Student: The target is the N-acetyltransferase GCN5 from Paeniclostridium sordellii: MESLFSCFDKFNAGNYIIRHINENDYEDIYSIYGDAEVMKYDIGNLLKSLDEAKNSIETIHRGILNKWFIRWAIIDKYTYEFIGTIAFHHFEFDKHKVQIGYNLKKSYWRRGIMSDVLKLTIDYLQSNSLLETIEASIDDENVASVKLVEKLGFKLSNRENNKLIFTKKLI

The starting design is a 66-residue minibinder: SERLRALLDRAENEPLTLPEIVDVMTEIEEAKEEVEESGGDPELVEEAERVIKRIMDEHLSHFFGR

Predicted complex (target, then binder):
């Protein structure tokens, strides 16, 4: 799992490229994390300015450097548009376990995109790391995200307050 | 050991901005490693690990998105 923090250029996930977020992405970061509809279930984390987006990128880089968490960009392979992000956090290195997070710009919702991206990203991780277990913590009112992870083979394993914990074991 | 305790106290008791939290966590990691390398108090190391995890959950959660 620690190899996930190593430098790599990018990898393909079907019609999408997964790459590191860089300083030039701050406007796209703001378009996602500054959108109250995208951030509905994380509203306390809503960004309020482009300067906050720049600071968020610096924090992402420091998080990767310190192996605290990862956030990668999802890029349309043909238009090169930044369309969303995928994250890994709450690493349990001794258990080969990680939690995932994800989002898309609102204009990309309801097209099956995140399902395709997550499936292919998980396949990539399974082939290129010692990852054994993936978890997702989802607000119990976030029906779309619940259906998405269920479709990807995650199973409800726990409940903590208003959060549903879904688990997928990679064999 | 004294440096690590001071950093943990600062993290618990001071109202810190996001950049300050990231800096303090980095210093805690460094100080924890120094204690480990010198054969210092393992309970202090465990406390540092718990504080780091708590700070990540409380102050860095917006980087975890869903």
């Amino acid at each position: 799992m620690e190899s996930l923090f190593s430098c790599f250029d990018k990898f393909n996930a079907g019609n999408y490229i997964i790459r590191h977020i860089n300083e030039n992405d701050y406007e796209d970061i703001y378009s996602i994390y500054g959108d109250a509809e995208v951030m509905k279930y994380d509203i306390g984390n809503l960004l309020k300015s482009l300067d906050e987006a720049k600071n968020s990128i610096e924090t992402i880089h420091r998080g990767i450097l310190n192996k605290w968490f990862i956030r990668w960009a999802i890029i349309d392979k043909y238009t090169y548009e930044f369309i969303g992000t995928i994250a890994f956090h709450h690493f349990e290195f001794d258990k080969h376990k990680v939690q995932i997070g994800y989002n898309l710009k609102k204009s990309y919702w309801r097209r099956g995109i995140m399902s395709d991206v997550l499936k292919l990203t998980i396949d990539y991780l399974q082939s290129n790391s010692l990852l054994e277990t993936i978890e997702a913590s989802i607000d119990d009112e976030n029906v779309a995200s619940v259906k998405l992870v269920e479709k990807l083979g995650f199973k409800l394993s726990n409940r903590e307050n208003n959060k549903l914990i879904f688990t997928k074991k990679l064999i | 050991s004294e440096r690590l305790r001071a950093l943990l106290d600062r993290a618990e008791n001071e109202p810190l901005t996001l950049p300050e939290i990231v800096d303090v966590m980095t210093e805690i990691e460094e100080a924890k490693e120094e204690v480990e390398e010198s054969g210092g108090d393992p309970e202090l190391v465990e406390e540092a690990e718990r504080v780091i995890k708590r700070i990540m959950d409380e102050h860095l959660s917006h980087f975890f998105g869903r």

How does it sit?

Tutor: Its second helix crosses target T59, R62 and W68, with binder D23 forming a salt bridge to R62. Its third helix and tail reach target F69, H90 and D42. All structures and binding effects here are computed by prediction, not measured.

Student: What do the swaps D23->Y, M25->K and F63->K do?

Tutor: They are predicted to weaken binding, and no reliable pose emerges. They remove the salt bridge and put charges where nonpolar side chains met target W68 and F69. Any could be responsible.

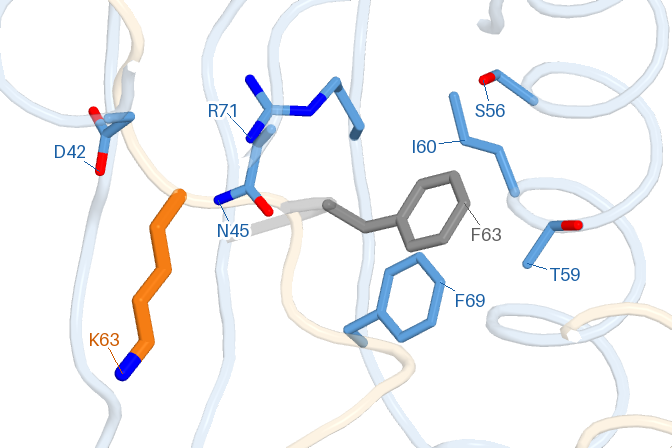
F63->K on the earlier pose near target S56, T59 and F69, with the old side chain gray, the new orange and target residues blue. Only one of the repeated predictions is pictured each time, with dashes for its possible hydrogen bonds; some don't hold up in repeat predictions, and the text doesn't count them.

Student: And L60->Y with G65->K?

Tutor: This variant is expected to be a weaker binder, with no clear placement. Binder L60 only grazed target T59, W68 and F69, and G65 skimmed target D42 and Y102. Larger side chains may not fit.

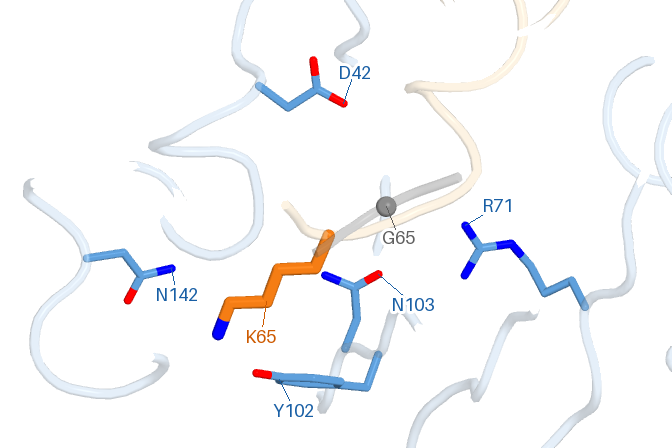
G65->K with target D42, R71 and Y102.

Student: What about M56->Y and H62->F?

Tutor: The pair is predicted to strengthen binding and becomes the working design. Binder M56 touched only target W68; tyrosine lies against W68, F69 and H90 and hydrogen-bonds to the backbones of W68 and H90. Binder H62 merely brushed target N45, whereas phenylalanine nestles among Y33, N45, L47 and S56. Both rings plausibly fill unused space.

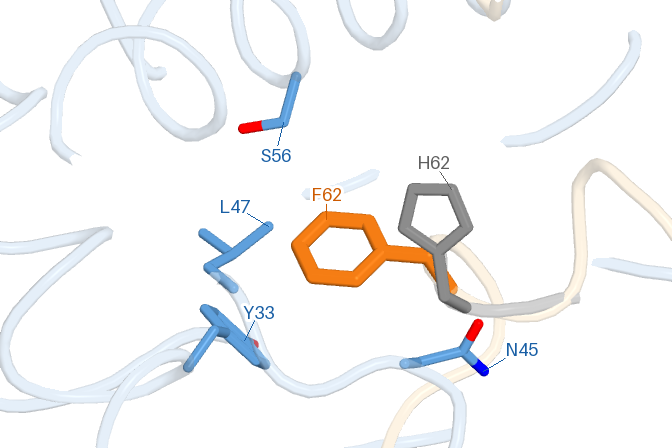
H62->F with target Y33, N45, L47 and S56.

Student: How does the step with L18->P and E29->L go?

Tutor: It is expected to give a stronger binder, and both swaps are kept. Binder P18 sits more closely on target T59, and neighboring P19 gains target E58 and R62. Binder L29 gives up glutamate's hydrogen bond to target W68 but stays against it, so nonpolar contact seems sufficient there.

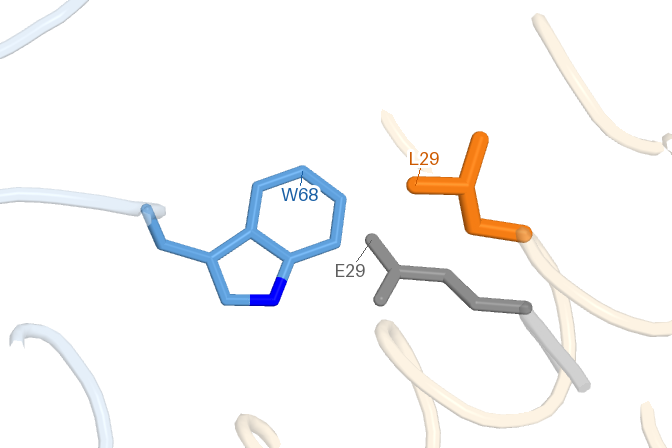
E29->L beside target W68.

Student: Then V22->F and R66->E?

Tutor: They are predicted to weaken binding sharply, leaving the pose uncertain. Phenylalanine may crowd valine's spot against target R62 and F69. Binder R66 touched target Y41 and D42, and glutamate could repel D42, though it removes a like-charge pairing with target K163.

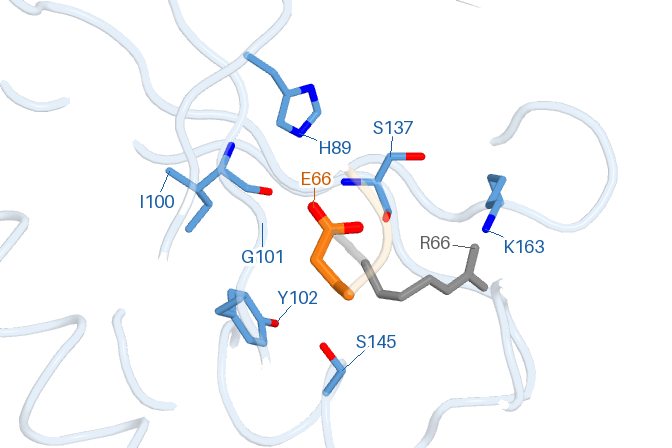
R66->E with target Y102, S137 and K163.

Student: What does M25->F do alone?

Tutor: A much weaker binder is expected, without a dependable pose. Methionine rested on target W68, and its flexible chain probably adapts where a rigid ring cannot.

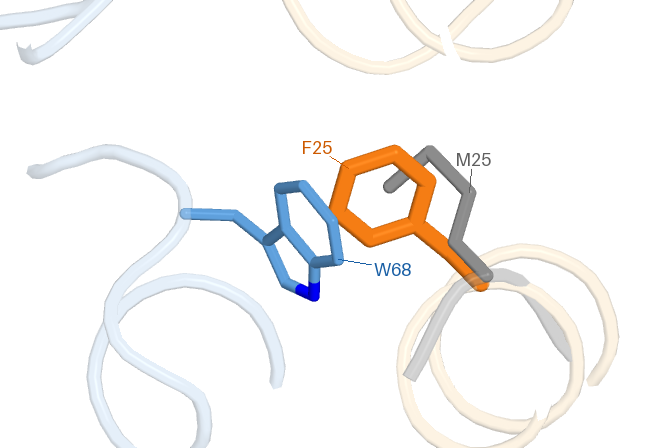
M25->F on the earlier pose, beside target W68.

Student: How about I52->L and Y56->Q?

Tutor: Binding is predicted to weaken. Binder L52 still meets target W68, while Q56 keeps W68 and H90 but loses F69 and both hydrogen bonds. That points to the missing tyrosine, though the swaps aren't separated.

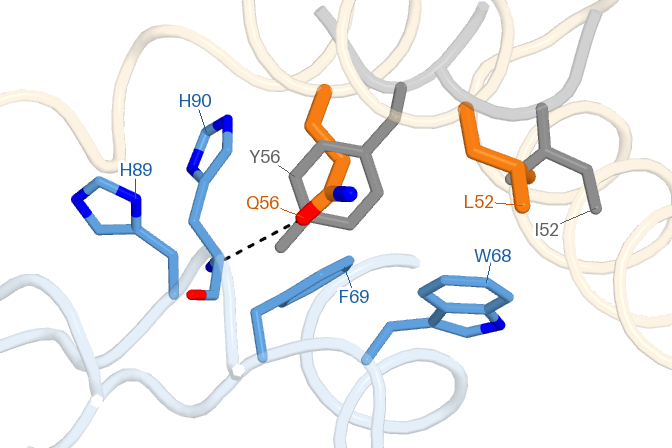
Y56->Q and I52->L with target W68, F69 and H90.

Student: And E46->A?

Tutor: Predicted binding is essentially unchanged. Neither side chain makes lasting contact with the target, and the working design keeps E46.

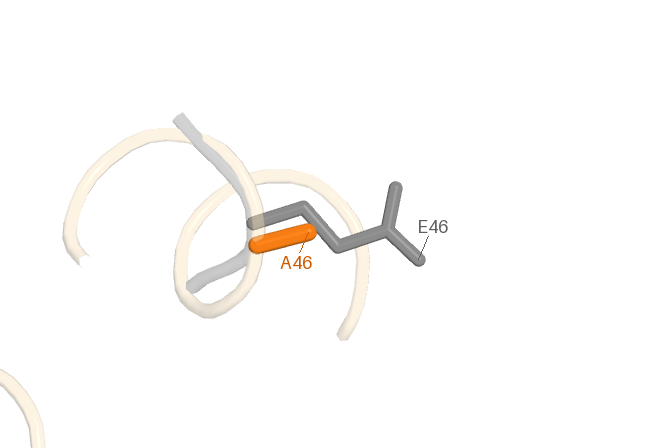
E46->A, with no target residue close enough to draw.

Student: What happens with P19->D and D23->N?

Tutor: The result is expected to be a far weaker binder, and its position is unresolved. Proline leaned on target E58 and R62, so aspartate may bring acid against acid. Neutral asparagine also cannot keep the salt bridge to target R62.

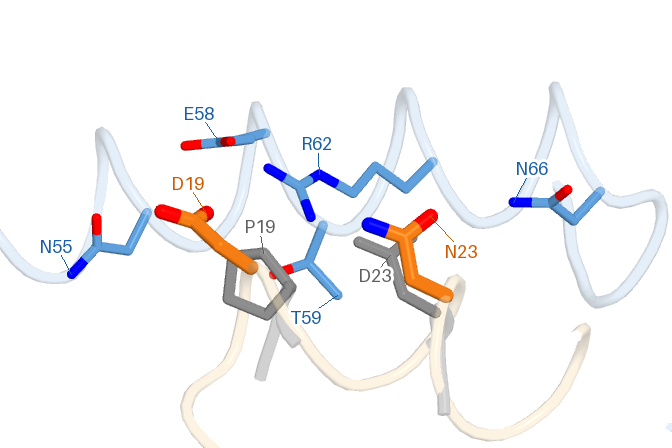
P19->D and D23->N on the earlier pose, near target E58 and R62.

Student: What of F63->P?

Tutor: It is predicted to strengthen binding and joins the working design. Phenylalanine lay against target S56, T59, I60 and F69. In a shifted pose, proline touches target M39 and makes a backbone hydrogen bond with target Y102, while binder S61 gains one to target D42. Proline may redirect the helix end toward these partners.

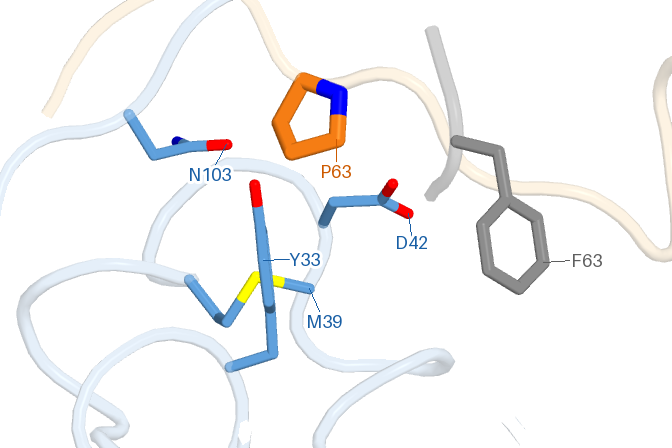
F63->P near target M39 and D42, with the old binder laid onto the new pose.

Student: Now L8->I and P63->Y?

Tutor: They are predicted to weaken binding. Binder position 8 stays off the interface. The pose moves, and tyrosine trades target M39 and Y102 for S56, T59, I60 and F69, hydrogen-bonding to T59. Binder S61 loses target D42, and such losses may outweigh the gain.

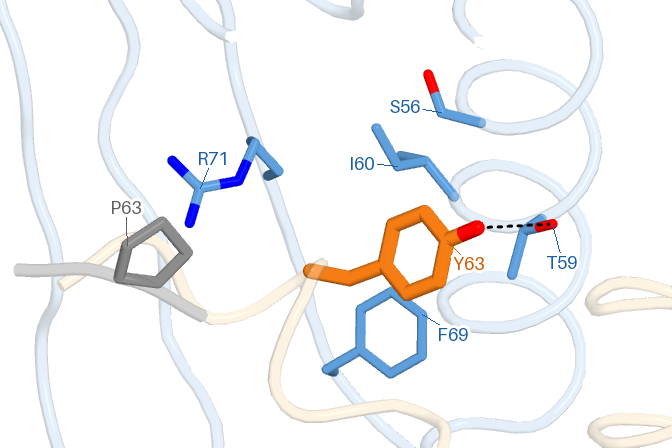
P63->Y with target T59, I60 and F69, the old binder overlaid on the new pose.

Student: And V24->L with P63->Y?

Tutor: This is expected to be a weaker binder. Binder position 24 has no stable target partner. Tyrosine again displaces the pose, its ring meeting only target S56 and T59, while binder S61 loses target D42, N45 and R71.

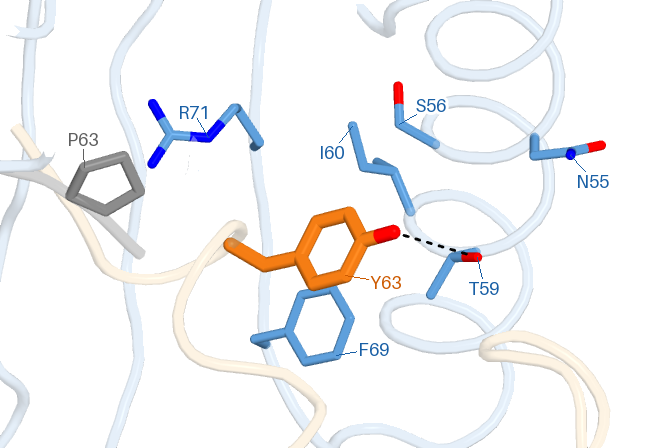
P63->Y near target S56 and T59, the old binder overlaid on the new pose.

Student: What about L8->I, E46->A and P63->Y together?

Tutor: The trio is predicted to weaken binding. Only the tyrosine engages the target, lying against S56, T59, I60 and F69. As the binder shifts, its L60 leaves target F69 and its S61 leaves target D42 and N45.

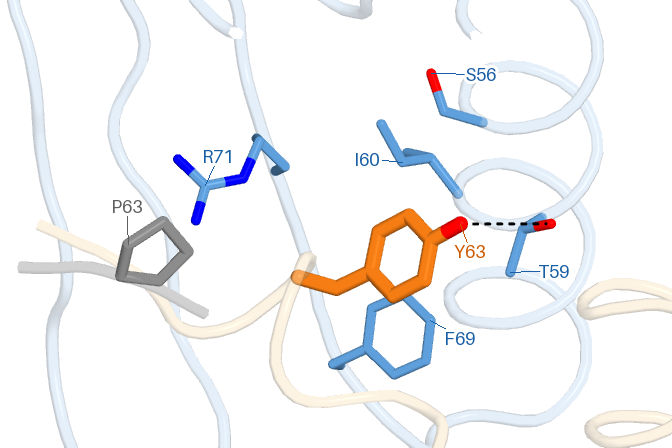
P63->Y beside target I60 and F69, the old binder overlaid on the new pose.

Student: How do L60->Y and F62->W fare?

Tutor: A far weaker binder is expected, and no convincing pose is found. In the working design both residues touch target F69, and binder F62 also meets target H89. Enlarging both may overfill that space.

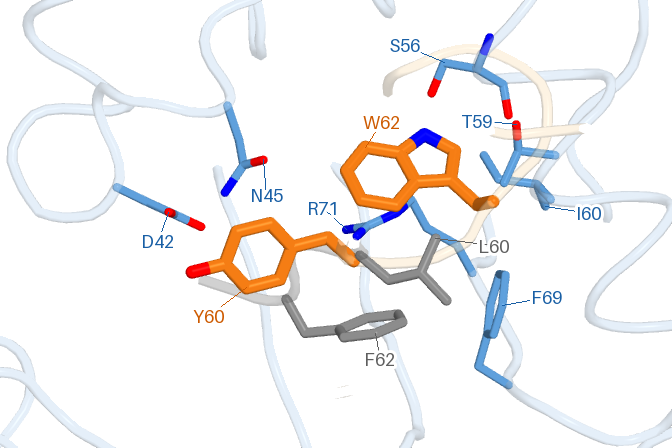
F62->W and L60->Y on the earlier pose, near target N45, F69 and R71.

Student: And P18->A, T26->S and L60->K?

Tutor: They are predicted to weaken binding greatly. Alanine loses proline's contact with target T59. Serine drops threonine's contact with target N66 and hydrogen bond to W68, meeting R62 instead. Lysine leaves target F69 for H90. The pose shifts, perhaps because several anchors loosen at once.

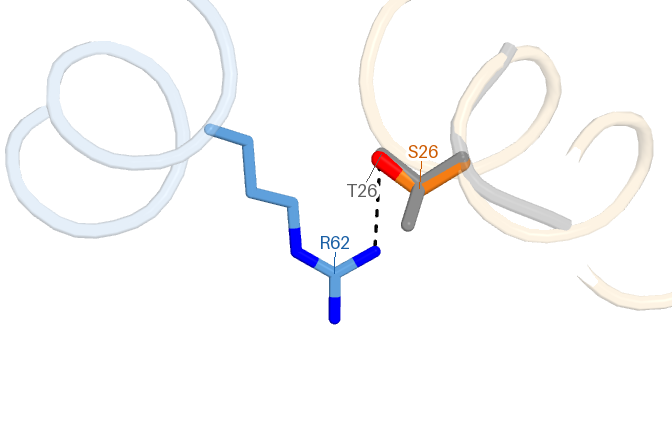
T26->S beside target R62, the old binder overlaid on the new pose.

Student: What comes of T26->A, F62->L and G65->T?

Tutor: This variant is expected to be a much weaker binder, with no trustworthy placement. Alanine cannot keep threonine's hydrogen bond to target W68, and leucine removes the ring against target F69 and H89. Threonine may also strain the tail where glycine's backbone bonded to target Y102 and N103.

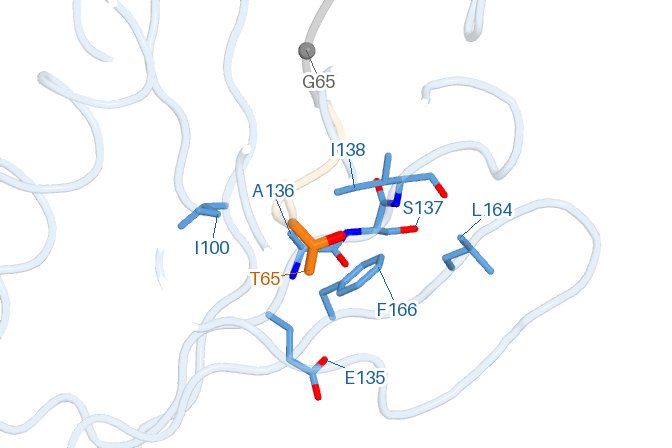
G65->T on the earlier pose, near target I100, E135 and S137.

Student: What about E46->A with P63->Y?

Tutor: Binding is predicted to weaken. Tyrosine settles by target T59 and F69 in a shifted pose, while binder V22 and L60 lose F69 and S61 loses target D42. Since E46->A was neutral earlier, tyrosine is the likelier cause.

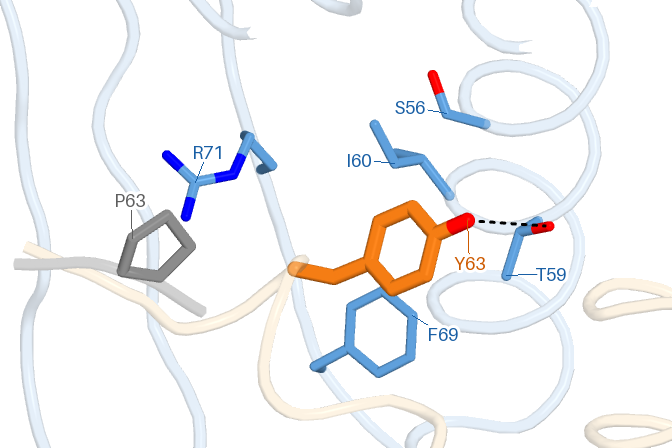
P63->Y near target T59 and F69, the old binder overlaid on the new pose.

Student: And V24->L, K53->E and P63->Y?

Tutor: These are predicted to strengthen binding, and all are carried forward. The pose shifts as tyrosine meets target S56, T59, I60 and F69 and hydrogen-bonds to T59. Binder Y56 regains target F69, and binder F62 regains Y33 and N45. The same combination without K53->E was predicted to weaken binding, so that swap matters here. Yet neither E53 nor L24 steadily touches the target, so direct contacts don't explain why.

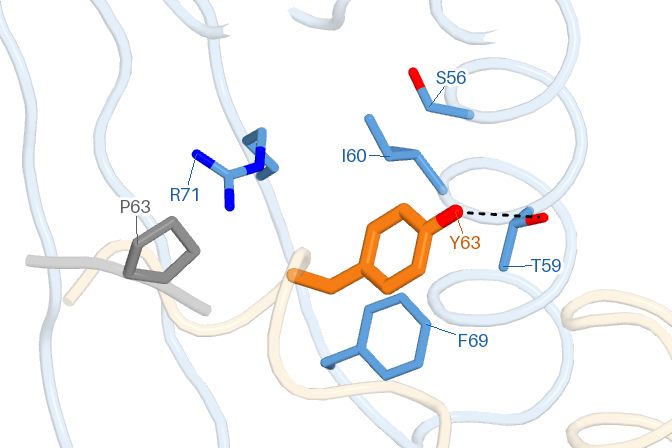
P63->Y with target S56, T59, I60 and F69, the old binder overlaid on the new pose.

Student: Which design is best overall?

Tutor: That one, which has a confidently modelled interface and is expected to be a far stronger binder than the start: SERLRALLDRAENEPLTPPEIVDLMTEILEAKEEVEESGGDPELVEEAERVIERIYDEHLSFYFGR

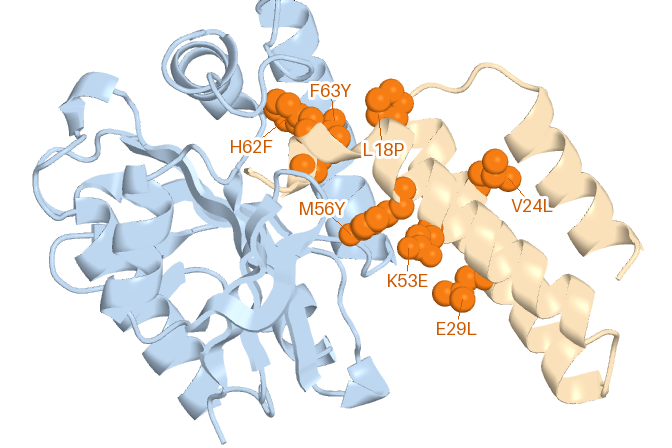
The final complex, with the target pale blue, the binder pale orange and side chains differing from the start as orange spheres.

Student: So what does this target want?

Tutor: The predictions favor surrounding target W68 with nonpolar side chains, binder M25, L29 and I52, plus a hydrogen bond from T26. Along target T59 and R62 they favor compact residues, binder P18, P19 and V22, with acidic D23 for the salt bridge.

On the third helix, they favor tyrosine at binder position 56, bridging target W68, F69 and H90, and phenylalanine at 62, beside target Y33 and L47. Position 63 depends on context: proline suits one pose, while tyrosine beats it only alongside L24 and E53. Binder G65 supplies a backbone hydrogen bond to target Y102.

They argue against a ring at binder position 25 and, less certainly because those swaps came in groups, against extra bulk at 22, 60 or 65, replacing the phenylalanine at 62, trimming T26 or removing the charge of D23.